# Side-chain edits in a minibinder against a bacterial DUF2190 family protein

A surface that mixes nonpolar side chains with charges and exposed backbone poses a chemical problem: a binder must cover the greasy parts without stranding polar groups away from water. The site on this bacterial DUF2190 family protein, formed by strands and loops, was such a surface, and the binder was a helical minibinder of 92 residues. All structures and binding outcomes here were predicted computationally, and none was measured experimentally.

Target sequence: MAYEYDGDVIQYTPATGVAAGEAVVVGSIVGVASRPIAANELGNLNVEGIFSITAPAGVIAQGSKVYLYQGQAVTGSTGTAMGFAAKAKASGDATVSVLLVPGA

Starting binder sequence: SSESLKMLEGIKDELRENLKAFFKFVLKMMGLGELLGEIDFDELFEDAVEEAEEIIESEDDFEDDEEIEDLIFQLFSKKFFKKVKKAKKKKQ

Computed backbone of the complex, before any changes:
């Protein structure tokens, strides 16, 4: 039996705790925890869908490719590709809506 | 609620075109532009709206257009990825 689940979520056992809403790098993809995952416990990361991710000051146009770098969604290809800005982000916004695309 | 359903009807046409444009762009950026003809984006929108209407009818907490747009955006996204996976299997 090879079926496990629909593939919009992966299982993940972190070495340190993961907060709810935190984006985490797993290999070449980025996942977002819907709820806290304790250190060394098996949890779930969403790898598809739209999530509000902390971002530094600055404008991000809708559709910009974004990367997770040091816990923040950034442009400019530094970090791990996570997906695309689902909405435009104004310079003063603390977060950006990101459509997670696995293998972006 | 009937007020929330009225809000949906007021934003529906513009939202359809915005979601289709964005997800067609995403499909191309995934390197899957050949699947543009395999995915009926109007059908995705209609299915997302239908599910959103069911949720809106059963819940009272929609305060403005943005909340309804976000709901439909999320539902459309889920259905989009399902269609992409199905279309990729068909091409193999």

The starting binder faced the target with helices 1 and 4. Each candidate carried one edit and was compared with the parent sequence, meaning the best design up to that point.

## 1. L27D

Binder Leu27, in helix 1, had no stable contact with the target. Replacing it with aspartate was predicted to impair binding severely, and the candidate could not be placed reliably on the target. The leucine may have supported the binder's own core, where a charge would be costly.

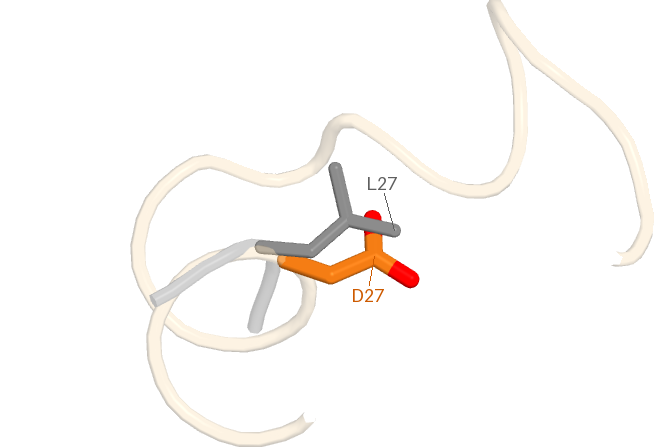
Close-up of L27D, with the old side chain gray and the new one orange; target residues, blue in these views, are too distant to be drawn here. Throughout, dashed lines are the polar contacts of just the one model drawn; only those that persist from model to model count as bonds in the text.

## 2. S77G

Binder Ser77, in helix 4, rested against target Ile50. With glycine there, computed binding fell sharply. No dependable bound arrangement emerged. Glycine has no side chain and favors backbone flexibility, so it probably both removed the contact and loosened the helix.

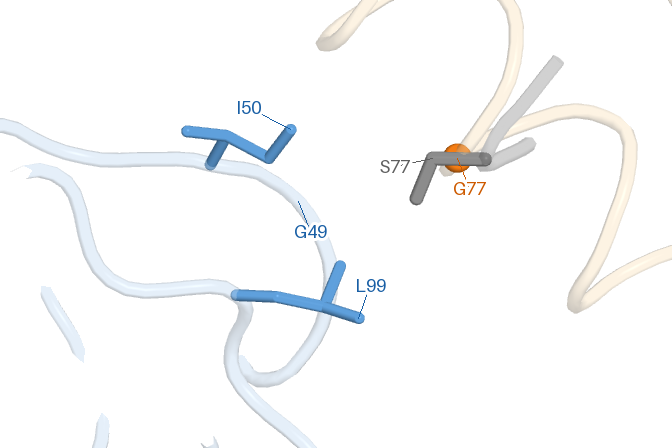
S77G with target Gly49, Ile50 and Leu99.

## 3. F25L

The ring of binder Phe25, in helix 1, lay against target Gly63 and Phe84. Leucine in its place was predicted to impair binding, and the position of the binder became uncertain. A branched aliphatic group may fit less well than a flat ring over the backbone that a glycine leaves exposed.

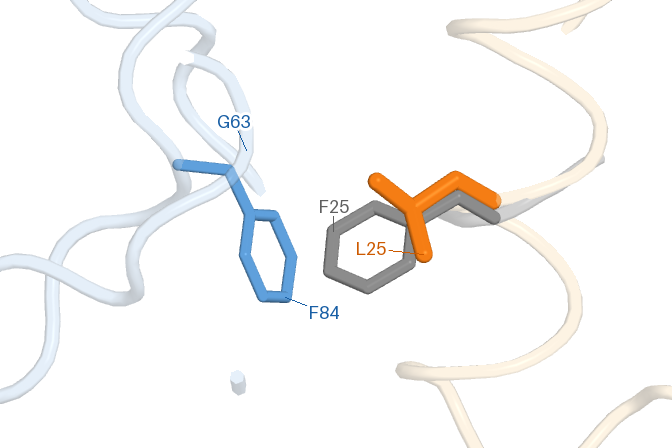
F25L beside target Gly63 and Phe84.

## 4. M29F

Binder Met29, also in helix 1, touched target Phe84. Computed binding went down when it became phenylalanine. The complex was too uncertain to assign new contacts, but a rigid ring may have been unable to adapt to the space as methionine did.

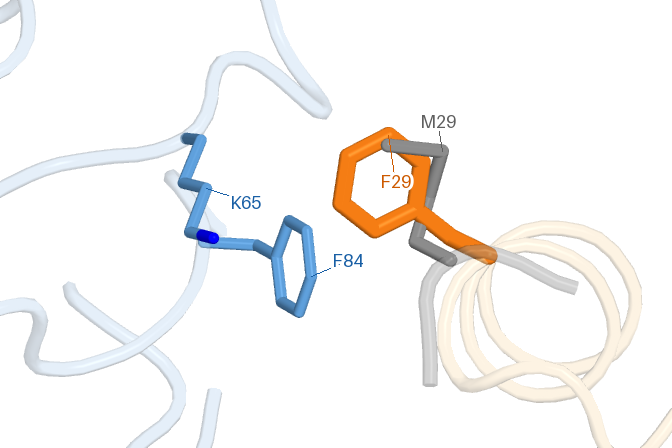
M29F near target Lys65 and Phe84.

## 5. M29D

This candidate placed aspartate at binder position 29, where methionine met target Phe84. It was predicted to impair binding and yielded no trustworthy complex. A short, charged side chain is a poor partner for an aromatic face; together with M29F, this suggested a need for both nonpolar character and flexibility.

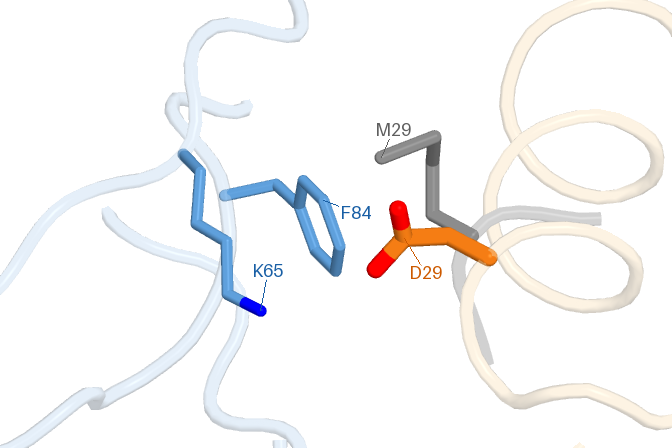
M29D near target Lys65 and Phe84.

## 6. F23Y

Binder Phe23, in helix 1, contacted target Leu99. The edit to tyrosine lowered computed binding and left the docking unresolved. Tyrosine adds only a hydroxyl, which may have been crowded or lacked a hydrogen-bond partner in these nonpolar surroundings.

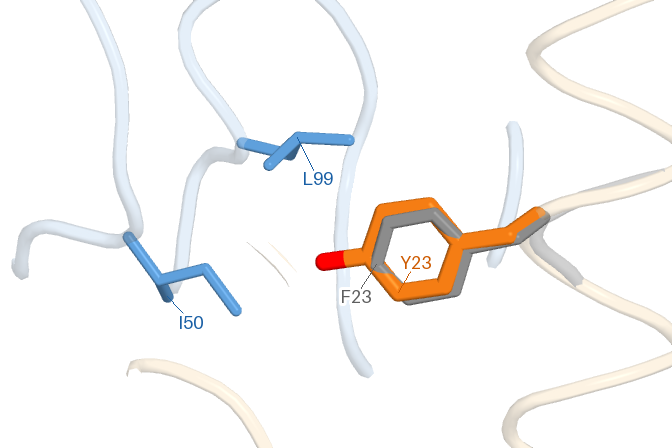
F23Y with target Ile50 and Leu99.

## 7. F25H

Histidine replaced binder Phe25, the ring lying on target Gly63 and Phe84. This was predicted to improve binding greatly, and the candidate became the parent sequence.

His25 stayed against Gly63 and formed a hydrogen bond to its backbone, while giving up the contact with Phe84. Binder Phe22 also reached target Gly63, and binder Lys85 lost its hydrogen bond to the backbone of target Asp6. Histidine probably suited the position because it kept a flat ring while satisfying a backbone polar group. Leucine had offered neither feature.

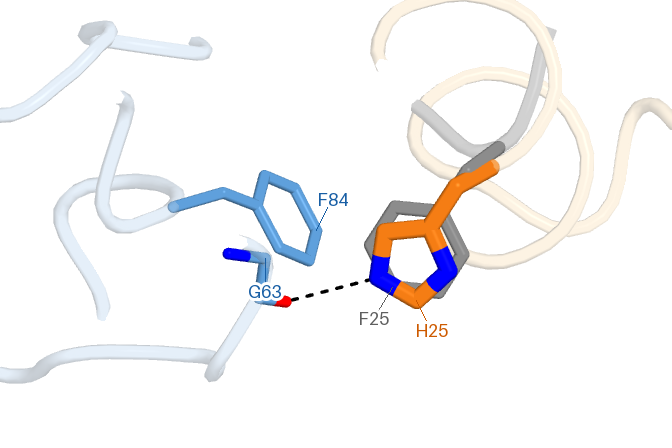
F25H beside target Gly63 and Phe84.

## 8. M30R

Binder Met30, in helix 1, leaned on target Val101. Computed binding went down with arginine. Arg30 still touched Val101, binder Phe22 gained contact with target Phe84, and binder Lys85 recovered its hydrogen bond to the backbone of target Asp6. These gains did not explain the decline, which may have reflected the cost of a long, charged side chain beside a nonpolar patch.

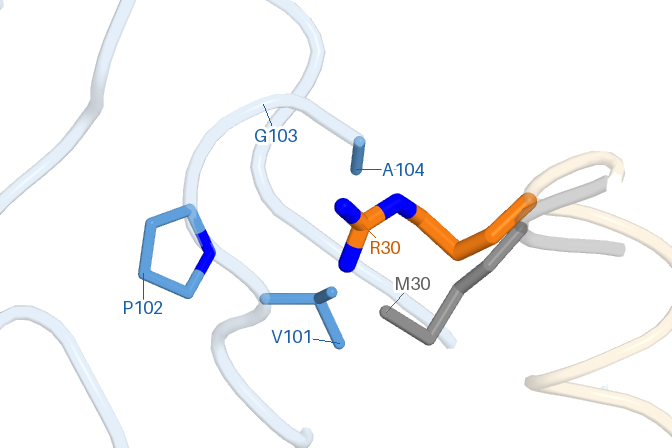
M30R with target Val101, Pro102, Gly103 and Ala104.

## 9. M30T

The same binder methionine, in contact with target Val101, was shortened to threonine. Computed binding went up, and the edit joined F25H in the parent sequence.

Thr30 touched target Phe84 instead of Val101. Binder Phe22 also gained contact with Phe84, while binder Gln74 lost its packing against target Ile50. Because the Phe22 contact had also appeared with arginine, it was unlikely to be the whole explanation. The compact threonine may have let helix 1 settle more closely around Phe84.

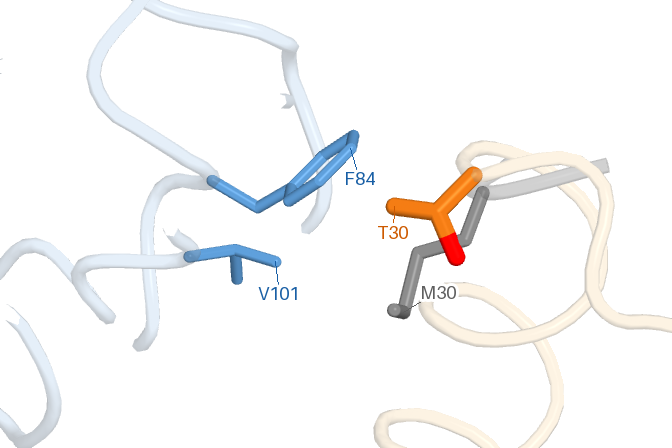
M30T with target Phe84 and Val101.

## 10. G33A

Binder Gly33, in helix 2, made no persistent contact with the target. Alanine left computed binding essentially unchanged and was not retained. It made no contact either, and any helix stabilization from the added methyl group was not evident in the outcome.

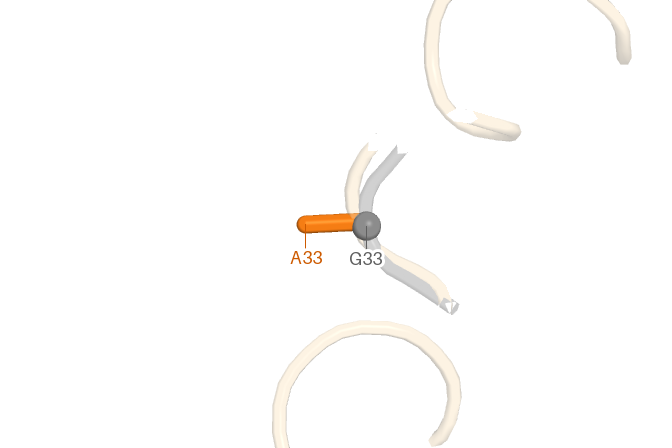
G33A, with no target residue close enough to be drawn.

## 11. F73M

Binder Phe73, in helix 4, spanned target Ile50 and Ala86. Methionine was predicted to improve binding, and this edit was carried forward with F25H and M30T.

Met73 kept both contacts and extended to target Lys87. In helix 1, binder Asn18 gained a hydrogen bond to target Gln62. A flexible nonpolar chain may have followed this surface better than a ring, allowing a small adjustment across the interface.

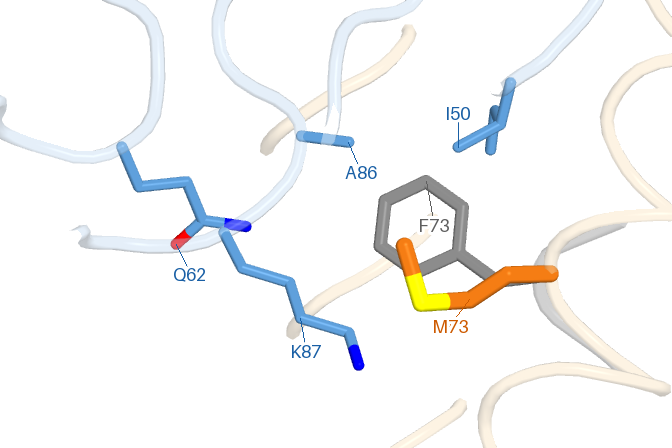
F73M among target Ile50, Gln62, Ala86 and Lys87.

## 12. F62P

Binder Phe62 sat in a loop without lasting target contacts. Proline made no appreciable difference to computed binding, so the parent sequence stood. Pro62 also stayed off the target, although binder Lys85 lost its packing against target Asp6. The loop apparently accommodated proline's restricted backbone.

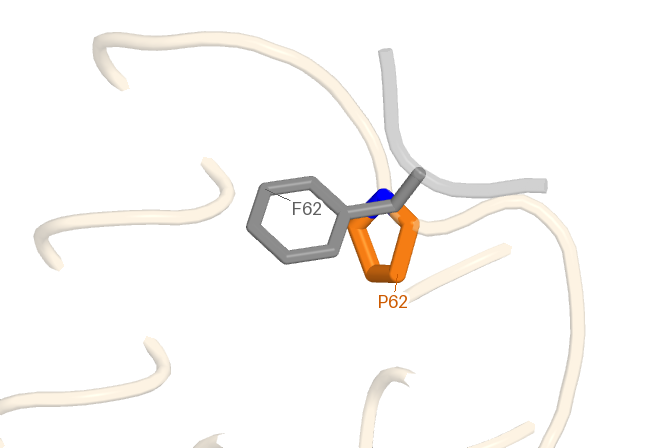
F62P, with no target residue near enough to appear.

## 13. T30M

This candidate returned binder Thr30, which touched target Phe84, to the original methionine. The reversal was predicted to impair binding. Met30 went back to target Val101, and binder Lys85 no longer packed against target Asp6. The result supported the inference that a compact residue facing Phe84 suited this position better than a long one, even with Met73 present.

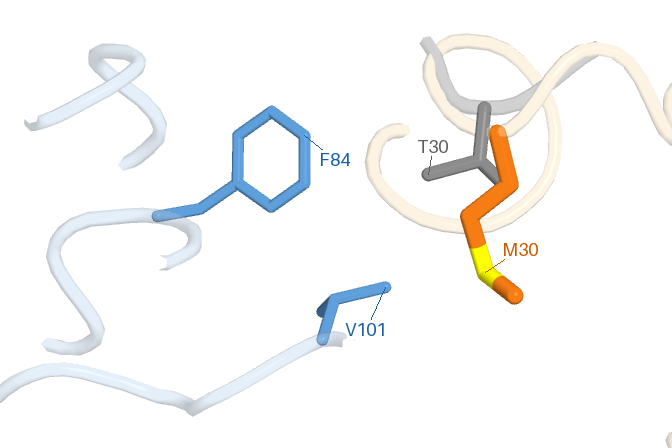
T30M with target Phe84 and Val101.

## 14. L27D

Aspartate was again substituted for binder Leu27, which still had no regular target contact, now in the parent sequence carrying F25H + M30T + F73M. Computed binding went down, though less steeply than in the first candidate. This time the binder kept a defined position, with Asp27 making no stable target contact. The interface did not explain the loss, which again suggested a role for leucine within the binder's fold.

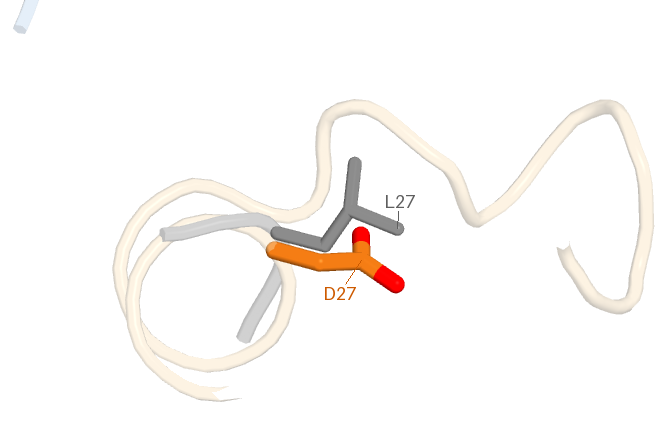
L27D in the later parent sequence, with no target residue within drawing range.

## 15. S77D

Binder Ser77, against target Ile50, was changed to aspartate. This was predicted to impair binding severely.

Asp77 touched target Ile50 and Leu99, placing a carboxylate against hydrocarbon side chains. Binder Gln74 lost its hydrogen bond to the Ile50 backbone, and binder Phe81 and Lys85 lost their packing against target Val101 and Asp6, respectively. Burying the charge was probably costly and may have displaced helix 4.

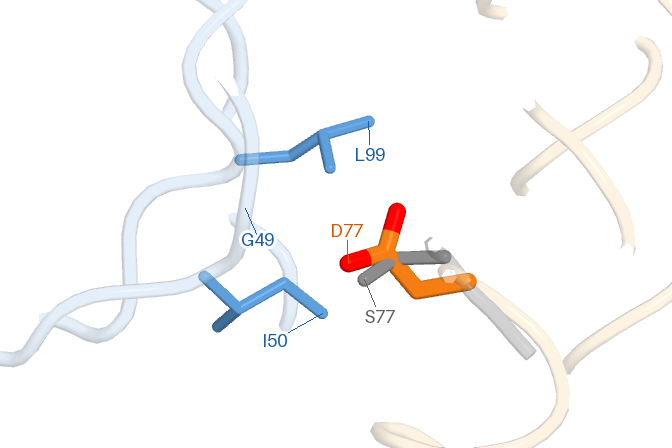
S77D with target Gly49, Ile50 and Leu99.

## 16. K12E

Binder Lys12, in helix 1, did not consistently touch the target. After the charge was reversed with glutamate, computed binding stayed about level, and the edit was not kept. Glu12 likewise made no steady contact. Packing of binder Phe81 on target Val101 and of binder Lys85 on target Asp6 disappeared, suggesting that those contacts alone carried little weight.

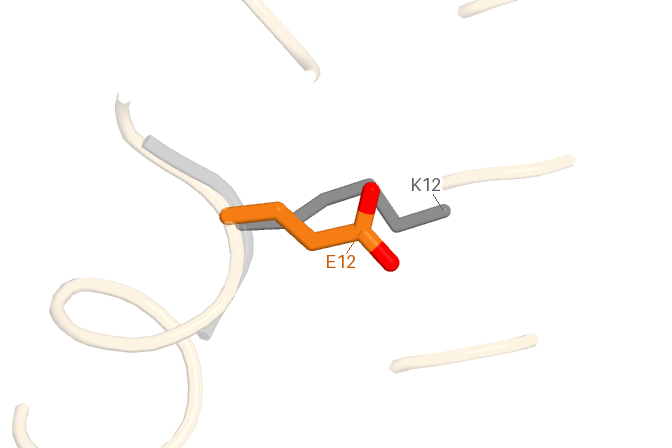
K12E, with no target residue close enough to be shown.

## 17. S77V

Valine replaced binder Ser77, the neighbor of target Ile50. Computed binding went down. Val77 reached target Gly49 and Leu99 as well as Ile50, but binder Met73 lost target Ala86 and binder Lys85 lost its packing against target Asp6. Although nonpolar, the branched side chain was probably too bulky for this gap, so its added contacts came at the expense of the overall fit.

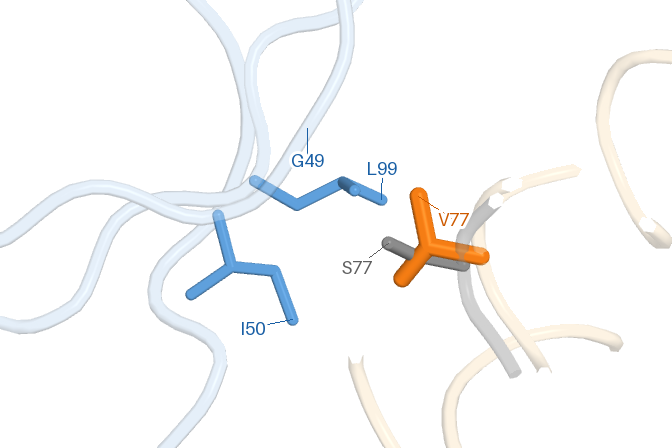
S77V with target Gly49, Ile50 and Leu99.

## 18. F22P

Binder Phe22, in helix 1, lay across target Gly63, Phe84, Ala85, Ala86 and Leu99. With proline, computed binding dropped steeply, and no reliable complex was obtained. Proline removed a broadly engaged ring and cannot donate a helical backbone hydrogen bond. Either effect could have been responsible, and this candidate did not separate them.

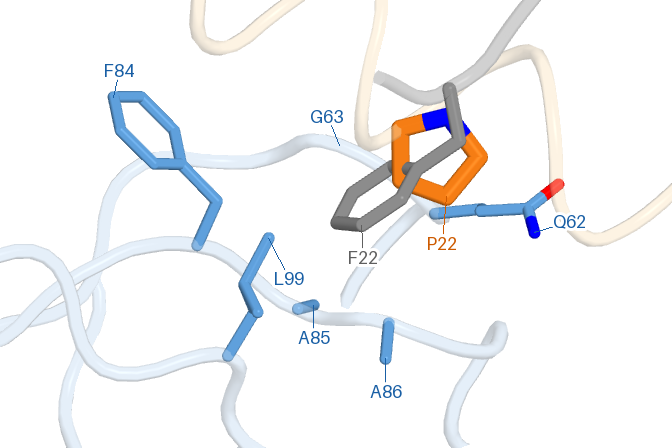
F22P among target Gln62, Gly63, Phe84, Ala85, Ala86 and Leu99.

## 19. S77A

Alanine removed the hydroxyl from binder Ser77, which rested on target Ile50. Computed binding held roughly steady, and the parent sequence was kept. Ala77 preserved the Ile50 contact, while binder Lys85 lost its packing against target Asp6. The hydroxyl thus appeared dispensable: of the residues tried here, only the small, uncharged serine and alanine seemed to fill the space without crowding it.

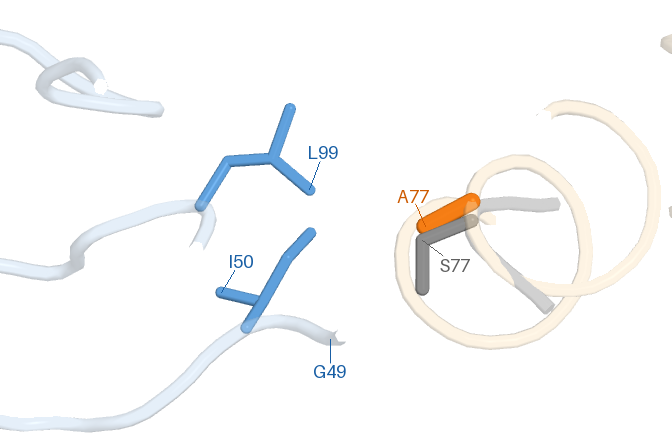
S77A with target Gly49, Ile50 and Leu99.

## The final design

The best design was candidate 11, carrying F25H + M30T + F73M. It was predicted to bind far better than the starting binder, and its interface was modelled with confidence.

Final binder sequence: SSESLKMLEGIKDELRENLKAFFKHVLKMTGLGELLGEIDFDELFEDAVEEAEEIIESEDDFEDDEEIEDLIMQLFSKKFFKKVKKAKKKKQ

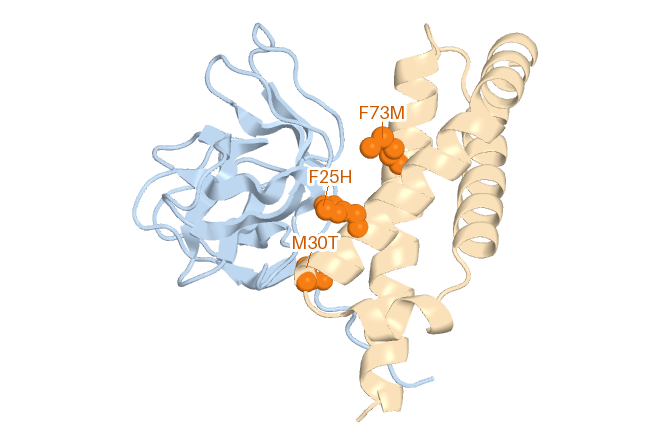
The whole final complex, with the target pale blue, the binder pale orange and the side chains that differ from the start as orange spheres.

## What the predictions favored at this site

On binder helix 1, the predictions favored nonpolar coverage of target Phe84 and Leu99, supplied by Phe22, Phe23, Val26 and a flexible Met29, with a compact threonine at position 30. The largest predicted gain came from histidine at binder position 25, a flat ring able to hydrogen-bond to the backbone of target Gly63.

On binder helix 4, they favored flexible methionine at position 73, across target Ile50, Ala86 and Lys87, and serine or alanine at position 77, against Ile50. Binder Phe81 covered target Glu48, Leu99 and Val101, although it was never edited.

Polar contacts, also untested by direct edits, completed the modelled interface. Binder Glu66 and Asp70 formed salt bridges with target Lys87, and binder Lys85 formed one with target Glu48. Binder Asn18, Gln74 and Lys85 hydrogen-bonded to target Gln62, the Ile50 backbone and the Asp6 backbone, respectively.

Binder positions 12, 33 and 62 tolerated the edits tried, without predicted benefit. The predictions disfavored proline at 22, tyrosine at 23, leucine at 25, phenylalanine or aspartate at 29, long side chains at 30, and glycine, valine or aspartate at 77. They also disfavored aspartate in place of binder Leu27, even though that residue made no steady contact with the target.